Mutating an antibody Fv against a Rieske domain

The binder covers a patch of strands and loops, mixing hydrophobic and charged side chains, on the Rieske (2Fe-2S) region from Rhodospirillum rubrum. All structures and binding changes here are computed, not measured.

Target: MAAARSVQALCALADLGDPGARGLRVSDGDGLPLRLVVVRRGQGVFGYVNSCPHNHIPLDFRPDDFFDLDHRYIQCATHGALFLIDSGLCVEGPCKGDRLRPIALSVRDGIVFGEIP

Starting Fv: VH: DVQLQESGPSLVKPSQTLSLTCSVTGDSITSDYWSWIRKFPGNRLEYMGYVNYDGSTYYNPSLKSRISITRDTSKNQYYLDLNSVTTEDTATYYCANSSLAYWGQGTLVTVSA VL: DIVLTQSPATLSVTPGNSVSLSCRASQSIDDVLHWYQQKSHESPRLLIKYAITRLSGIPSRFSGSGSGTDFTLSINSVETEDFGMYFCQQGLTKNNTFGGGTKLEIK

The two are predicted to dock like this:
Amino acid sequence: MAAARSVQALCALADLGDPGARGLRVSDGDGLPLRLVVVRRGQGVFGYVNSCPHNHIPLDFRPDDFFDLDHRYIQCATHGALFLIDSGLCVEGPCKGDRLRPIALSVRDGIVFGEIP
Amino acid sequence: DVQLQESGPSLVKPSQTLSLTCSVTGDSITSDYWSWIRKFPGNRLEYMGYVNYDGSTYYNPSLKSRISITRDTSKNQYYLDLNSVTTEDTATYYCANSSLAYWGQGTLVTVSA
Amino acid sequence: DIVLTQSPATLSVTPGNSVSLSCRASQSIDDVLHWYQQKSHESPRLLIKYAITRLSGIPSRFSGSGSGTDFTLSINSVETEDFGMYFCQQGLTKNNTFGGGTKLEIK
Repeated sequence: MAAARSVQALCALADLGDPGARGLRVSDGDGLPLRLVVVRRGQGVFGYVNSCPHNHIPLDFRPDDFFDLDHRYIQCATHGALFLIDSGLCVEGPCKGDRLRPIALSVRDGIVFGEIP
Repeated sequence: DVQLQESGPSLVKPSQTLSLTCSVTGDSITSDYWSWIRKFPGNRLEYMGYVNYDGSTYYNPSLKSRISITRDTSKNQYYLDLNSVTTEDTATYYCANSSLAYWGQGTLVTVSA
Repeated sequence: DIVLTQSPATLSVTPGNSVSLSCRASQSIDDVLHWYQQKSHESPRLLIKYAITRLSGIPSRFSGSGSGTDFTLSINSVETEDFGMYFCQQGLTKNNTFGGGTKLEIK
């Protein structure tokens, strides 16, 4: 296993709405591009790889558009799959029972940090 | 709009296999997963299982050894087979889409000697 | 399995009055709780999805509330067409469990 974890600054907490979401691109421990989504709801921040378990393409058709109409779920734009914000569990759509791949986040001094694999 | 319709026999003898067909119009059955649900006398609903877009299945554990859900994509149909039935399998059987928003009209199947 | 317990089993009401139907889950299901109406000789009709979201065409006298384990369907000013069975259903897991139902009948 050659991957090295790194903690990277991702975004300012204040740049996220509540609820809010933002897509990001980072480099992983192998130097390969990795797409992330950071989701804020209340005091919680949640991170995931931006890849739908169903078709493995990014969740957002329009940049940073990650929510269903009511901003209650993370939504895949392609087929409308719905995911719980706090766990990434798919509850509607063809990938029901699958999960978004989590990225561990922390918040320090108003900045969201991610543990990039 | 998606429409679903169940078809099959209304009377099945104990120990035989109950076999039903769901015909789907207005959508391809390869776009999502598709469910079977039944309603017993006394108004109890039971989710039976589904067949997914790729042919994979989920079955209610209470039915695991007796149930098979299959499909024919060329006919846009999917099927329920329930083996070794008893009078306790008497129910109205429904097919439905993944969100359980579109249901067939239901077909009563009576299991009786 | 997640067990949904609906209460009361039967609810008698005079048209024009308001009622509340209860659904309690054996464990948290977040808000992945759906409500159905089923009248005699009809298929179940989805009324409310995700605890609070009314489907298009459903009268505004129907409303849903709750999250976690305790959920309520409210019918404000019951009309004669509202009598029938009401079911809750959890969609959190692949085994989409239903409650035992509440029969709404004329008093």

Numbering is sequential along each chain. Binder residues are marked VH or VL; all others are the target's. Each variant is built on and compared with the baseline, the best design so far.

1. Imagine the variant VL D31E/L92I. In CDR-L1, VL D31 salt-bridges R72 and hydrogen-bonds to Y73; in CDR-L3, VL L92 rests against L89. How would predicted affinity compare? It is lower. The new residues keep the R72 and L89 contacts, but the Y73 bond disappears and VH Y33 leaves K96, perhaps outweighing small gains elsewhere.

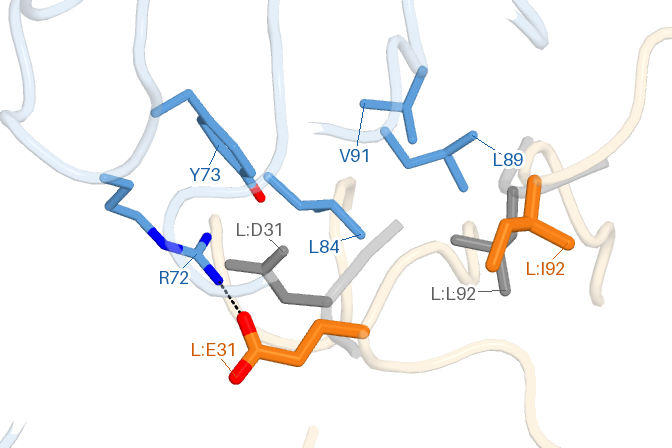
VL D31E/L92I near R72, Y73 and L89, with old side chains gray, new ones orange and target residues blue. These views use one predicted model apiece and draw its polar contacts as dashes; only those that persist from model to model count as bonds in the text.

2. VL Y50, in CDR-L2, lies against Y73 and L82 and hydrogen-bonds to E92 and, through backbone, R72. VL G91 makes a backbone hydrogen bond with K96. Is predicted binding better with VL Y50L/G91P? No, far worse, with no reliable pose. Leucine cannot bond to E92 and proline constrains the backbone; either could be responsible.

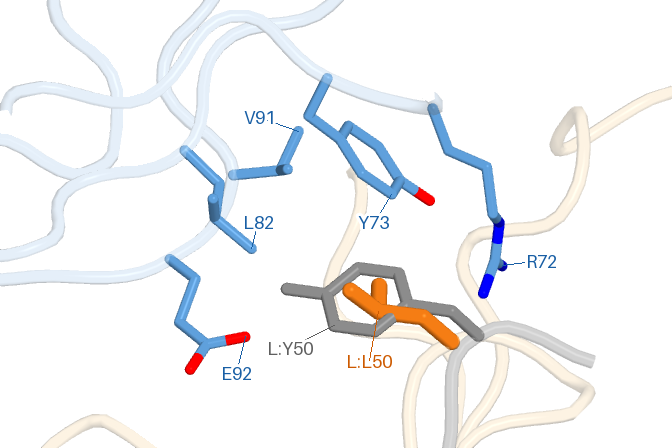
VL Y50L beside Y73, L82 and E92.

3. VL D31 engages R72 and Y73, VL V32 touches V91, and VL N96 hydrogen-bonds to K96. Should VL D31W/V32W/N96W bind less or more avidly? Much less avidly, the prediction says, and its placement is uncertain. The tryptophans probably crowd the interface while removing polar partners.

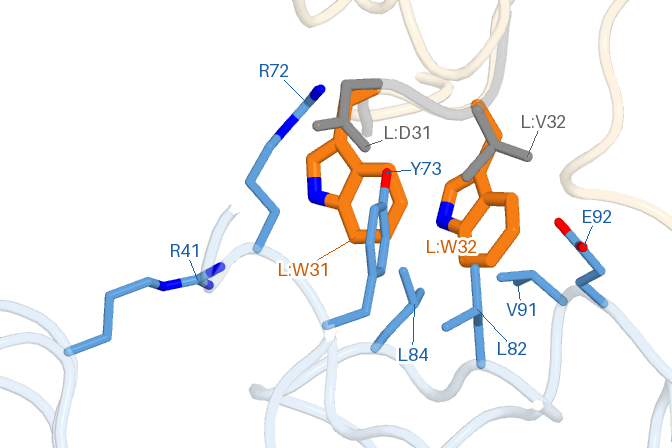
VL D31W/V32W laid onto the baseline pose near R72, Y73 and V91.

4. VL K94, in CDR-L3, only grazes K96 and G97. True or false: VL K94R strengthens predicted binding. False; it becomes far weaker, and no dependable complex emerges. The contacts do not explain so large an effect from a mutation that conserves charge.

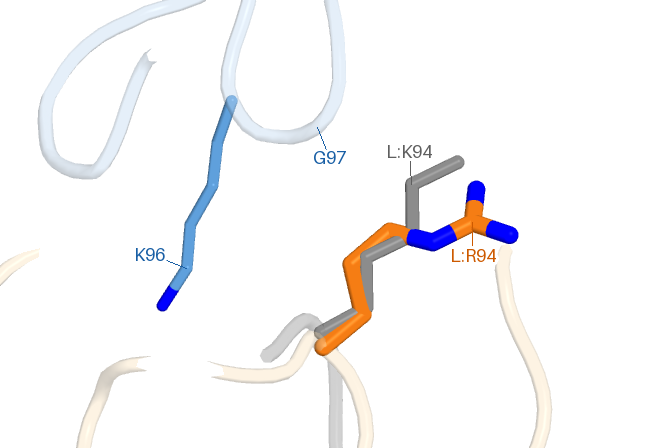
VL K94R superposed on the baseline pose beside K96 and G97.

5. VH N52, in CDR-H2, hydrogen-bonds to the P94 backbone, and VL T93 has a backbone bond with K96. Is predicted binding diminished in VH N52D/VL T93H? Yes, greatly, leaving the pose unsettled. Aspartate cannot donate a hydrogen bond to a backbone carbonyl, though the bulkier histidine may also matter.

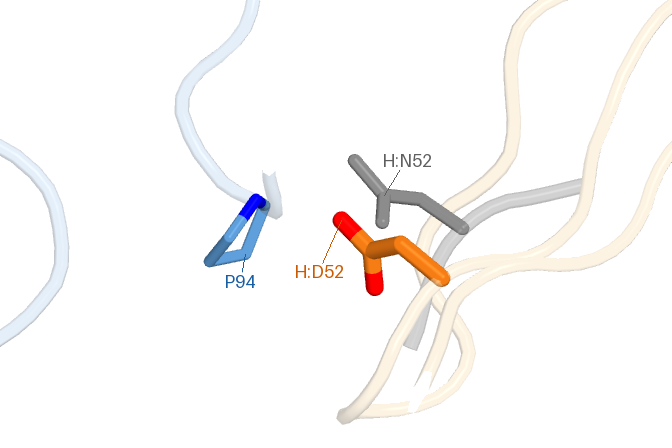
VH N52D next to P94.

6. VH D32, in CDR-H1, skims G93 and P94, whose backbone VH N52 holds. Is VH D32Y/N52K likely to strengthen binding? No, it probably weakens it. Tyrosine packs against G93 and P94, and lysine reaches D98 and the K96 backbone. However, the P94 bond and the one from VL T93 to K96 vanish, and these may be worth more.

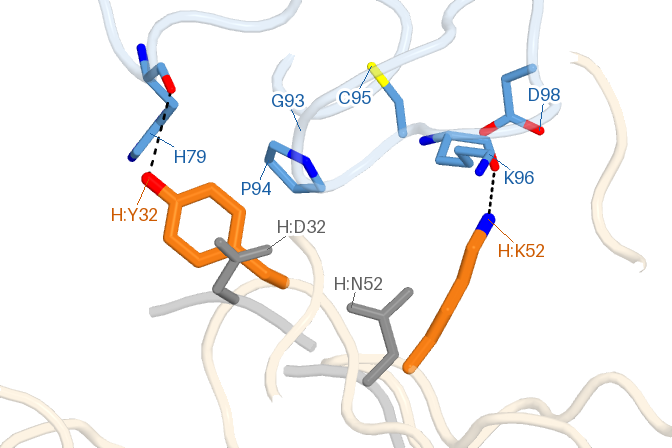
VH D32Y/N52K with G93, P94, K96 and D98.

7. Picture VH D32T with VL D31E/I52F. VH D32 brushes G93 and P94, VL D31 engages R72 and Y73, and VL I52 leans on R72. How would computed affinity compare? It is higher, and this becomes the baseline. Threonine remains peripheral, and glutamate keeps the salt bridge without the Y73 bond. Phenylalanine packs on R72, plausibly a good match for arginine's flat, charged group, but no mutation is isolated.

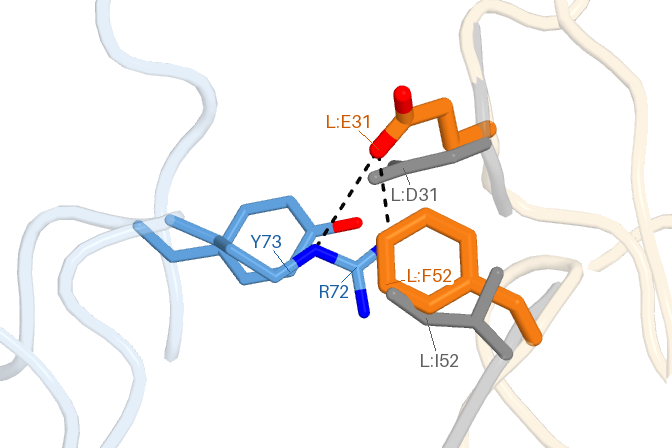
VL D31E/I52F beside R72 and Y73.

8. The framework residue VL K49 salt-bridges E92, and VL T93 has its backbone bond with K96. Does VL K49N/T93W bind better in the prediction? No, much worse, without a trustworthy pose. Losing the charge pair or crowding CDR-L3 could account for it.

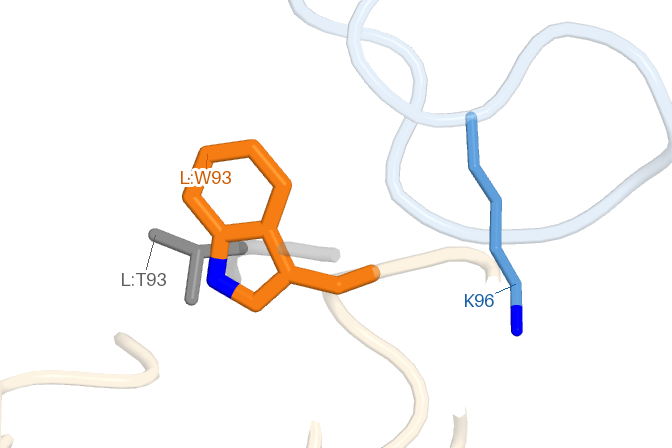
VL T93W near K96.

9. VH T32 borders G93 and P94, VL F52 covers R72, and VL G91 bonds to K96 through backbone. Is VH T32F with VL F52Q/G91E expected to bind less or more avidly? Far less avidly, with no clear docking position. Possible causes include the lost ring on R72 and a new acid near E92.

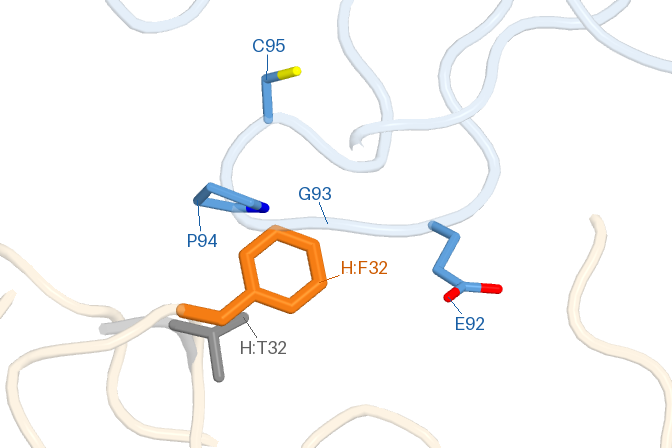
VH T32F placed on the baseline pose near G93 and P94.

10. VH Y33 packs against G93 and K96, VL F52 against R72, and VL G91 bonds to K96. True or false: VH Y33L with VL F52Y/G91F improves computed binding. False; it weakens. Tyrosine adds a hydrogen bond to R72, and phenylalanine reaches V91 while keeping the backbone bond. But leucine misses G93 and VL N96 releases K96, suggesting a poorer fit around that loop.

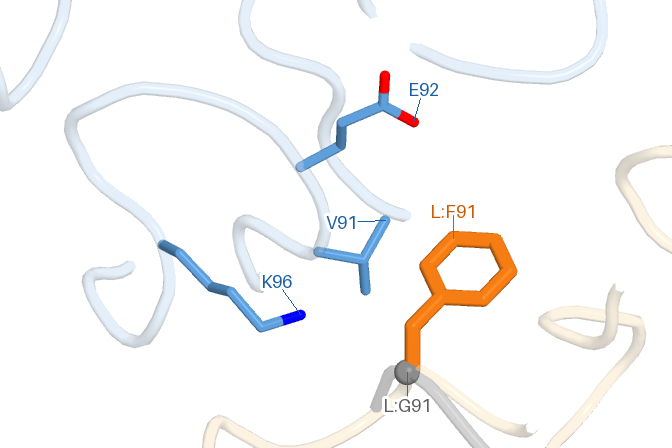
VL G91F among V91, E92 and K96.

11. VL Y50 contacts R72, Y73, L82 and E92, while VL F52 lies on R72. Is modelled binding diminished in VL Y50S/F52Y? No, it is about the same, and the baseline stays. Serine gives up L82 and E92 but hydrogen-bonds to Y73. New bonds from VL Y52 to R72 and VL T53 to D70 may also compensate.

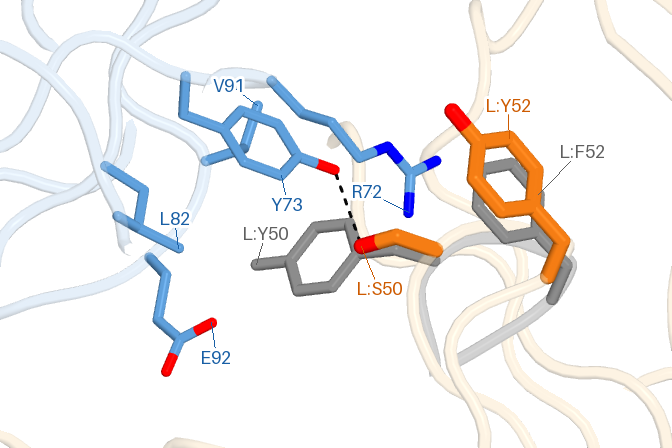
VL Y50S/F52Y with R72, Y73, L82 and E92.

12. VH N52 holds the P94 backbone, and VL Y50 spans R72, Y73, L82 and E92. Is VH N52A/VL Y50V likely to strengthen binding? No, it is predicted to be far weaker, with the pose in doubt. Neither new side chain can hydrogen-bond, which may cost the binder anchors on both chains.

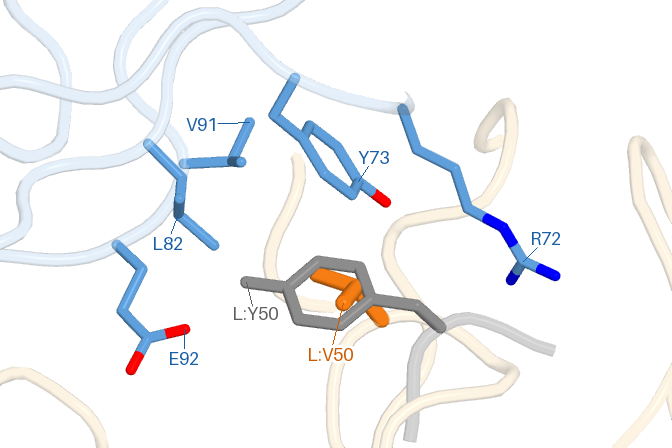
VL Y50V facing Y73, L82 and E92.

13. Imagine VL K94R on the present baseline, where the lysine scarcely meets K96 and G97. How would predicted affinity compare? It is higher, and the mutation is kept. Arginine packs along both residues, hydrogen-bonds to the K96 backbone and salt-bridges D98, probably helped by its reach and broad guanidinium group. Variant 4 lacked only the mutations of variant 7, so background may matter, although the contacts do not explain the reversal.

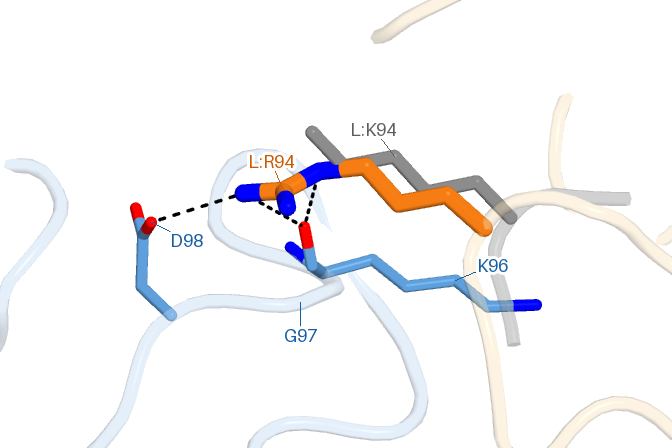
VL K94R alongside K96, G97 and D98.

14. VL F52 rests on R72, and VL R94 engages K96, G97 and D98. Does VL F52S/R94Q bind better in the model? No, worse. Serine hardly reaches R72 and glutamine retains only G97, so lost packing and lost charge pairing probably both count.

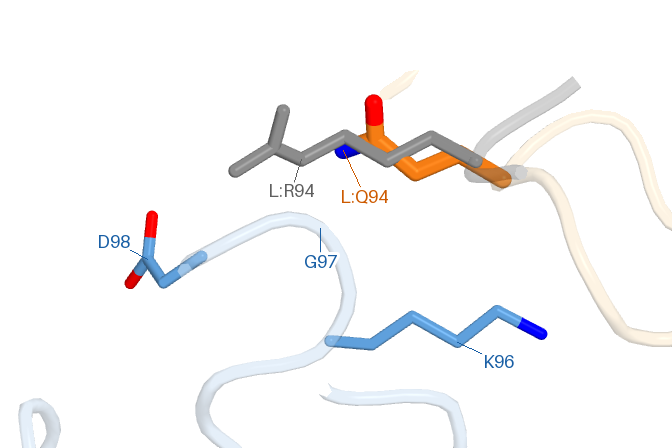
VL R94Q near K96, G97 and D98.

15. VH Y33 lies against G93 and K96, and VL N96 hydrogen-bonds to K96. Is VH Y33F/VL N96D predicted to bind less or more avidly? More avidly, and both mutations join the baseline. Phenylalanine preserves the ring's contacts, while aspartate forms a salt bridge with K96. That charge pair is a plausible cause, though neither mutation is tested alone.

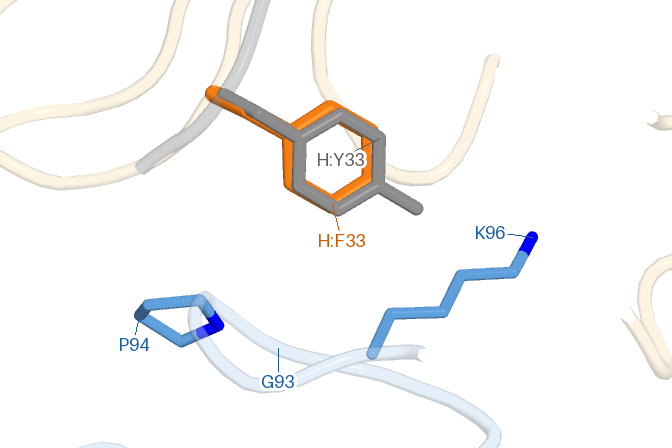
VH Y33F against G93 and K96.

16. VL R94 packs along K96 and G97, bonding to the K96 backbone and D98. True or false: VL R94L strengthens predicted binding. False; it is much weaker. Leucine keeps the packing but neither polar link, suggesting that those links are arginine's main contribution. Elsewhere, VL T93 loses K96 and VL D30 leaves L84, although VL K49 gains a salt bridge with E92.

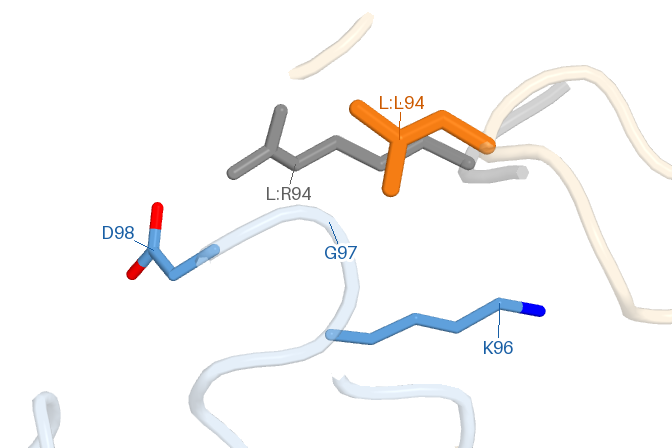
VL R94L beside K96, G97 and D98.

17. VL F52 covers R72, and VL R94 reaches K96, G97 and D98. Is expected binding diminished in VL F52I/R94K? Yes, it is. Isoleucine still packs on R72, but lysine makes only glancing contact with K96 and G97 and misses D98. Positive charge alone seems insufficient here.

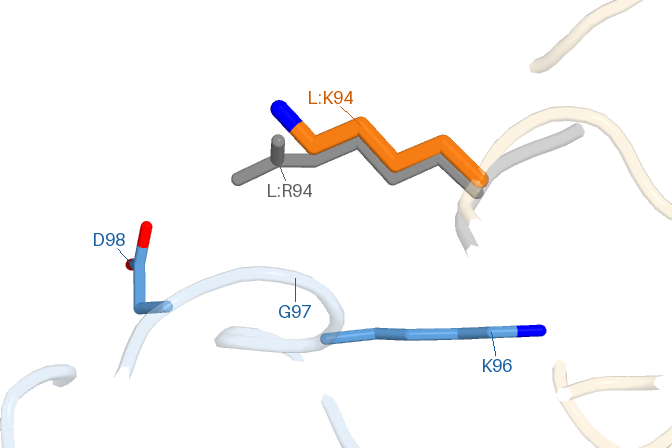
VL R94K with K96, G97 and D98.

The best design overall is variant 15, carrying VH D32T/Y33F and VL D31E/I52F/K94R/N96D. It is predicted to bind far better than the starting Fv, with a confidently modelled interface.

Its sequence: VH: DVQLQESGPSLVKPSQTLSLTCSVTGDSITSTFWSWIRKFPGNRLEYMGYVNYDGSTYYNPSLKSRISITRDTSKNQYYLDLNSVTTEDTATYYCANSSLAYWGQGTLVTVSA VL: DIVLTQSPATLSVTPGNSVSLSCRASQSIDEVLHWYQQKSHESPRLLIKYAFTRLSGIPSRFSGSGSGTDFTLSINSVETEDFGMYFCQQGLTRNDTFGGGTKLEIK

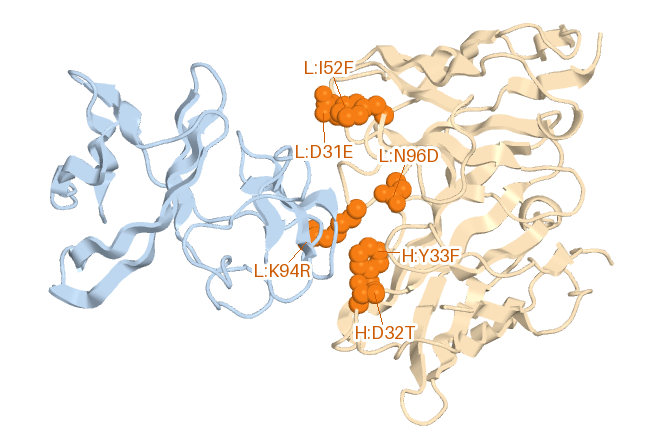
The whole final complex, with the target pale blue, the binder pale orange and side chains that differ from the start as orange spheres.

The predictions favor a binder that grips the loop from G93 to D98 through both charge pairs and backbone hydrogen bonds. Arginine at VL 94 has the most direct support, though only in the later background. Also favored are aspartate at VL 96 for K96, an aromatic ring at VH 33 over G93 and K96, and asparagine at VH 52 for the P94 backbone.

Around R72, they favor an acid at VL 31 and phenylalanine at VL 52. Tyrosine suits VL 50, although serine is tolerated alongside VL Y52. VL V32 and VL L92 supply hydrophobic contact with V91 and L89, and VH Y53 packs against H54 and P94.

The clearest thing to avoid is leucine in place of VL R94. Variants that replace VH N52, enlarge VL G91 or VL T93, put aliphatic side chains at VL 50, or introduce several tryptophans are also predicted to bind worse, though each carries several mutations that may share the blame.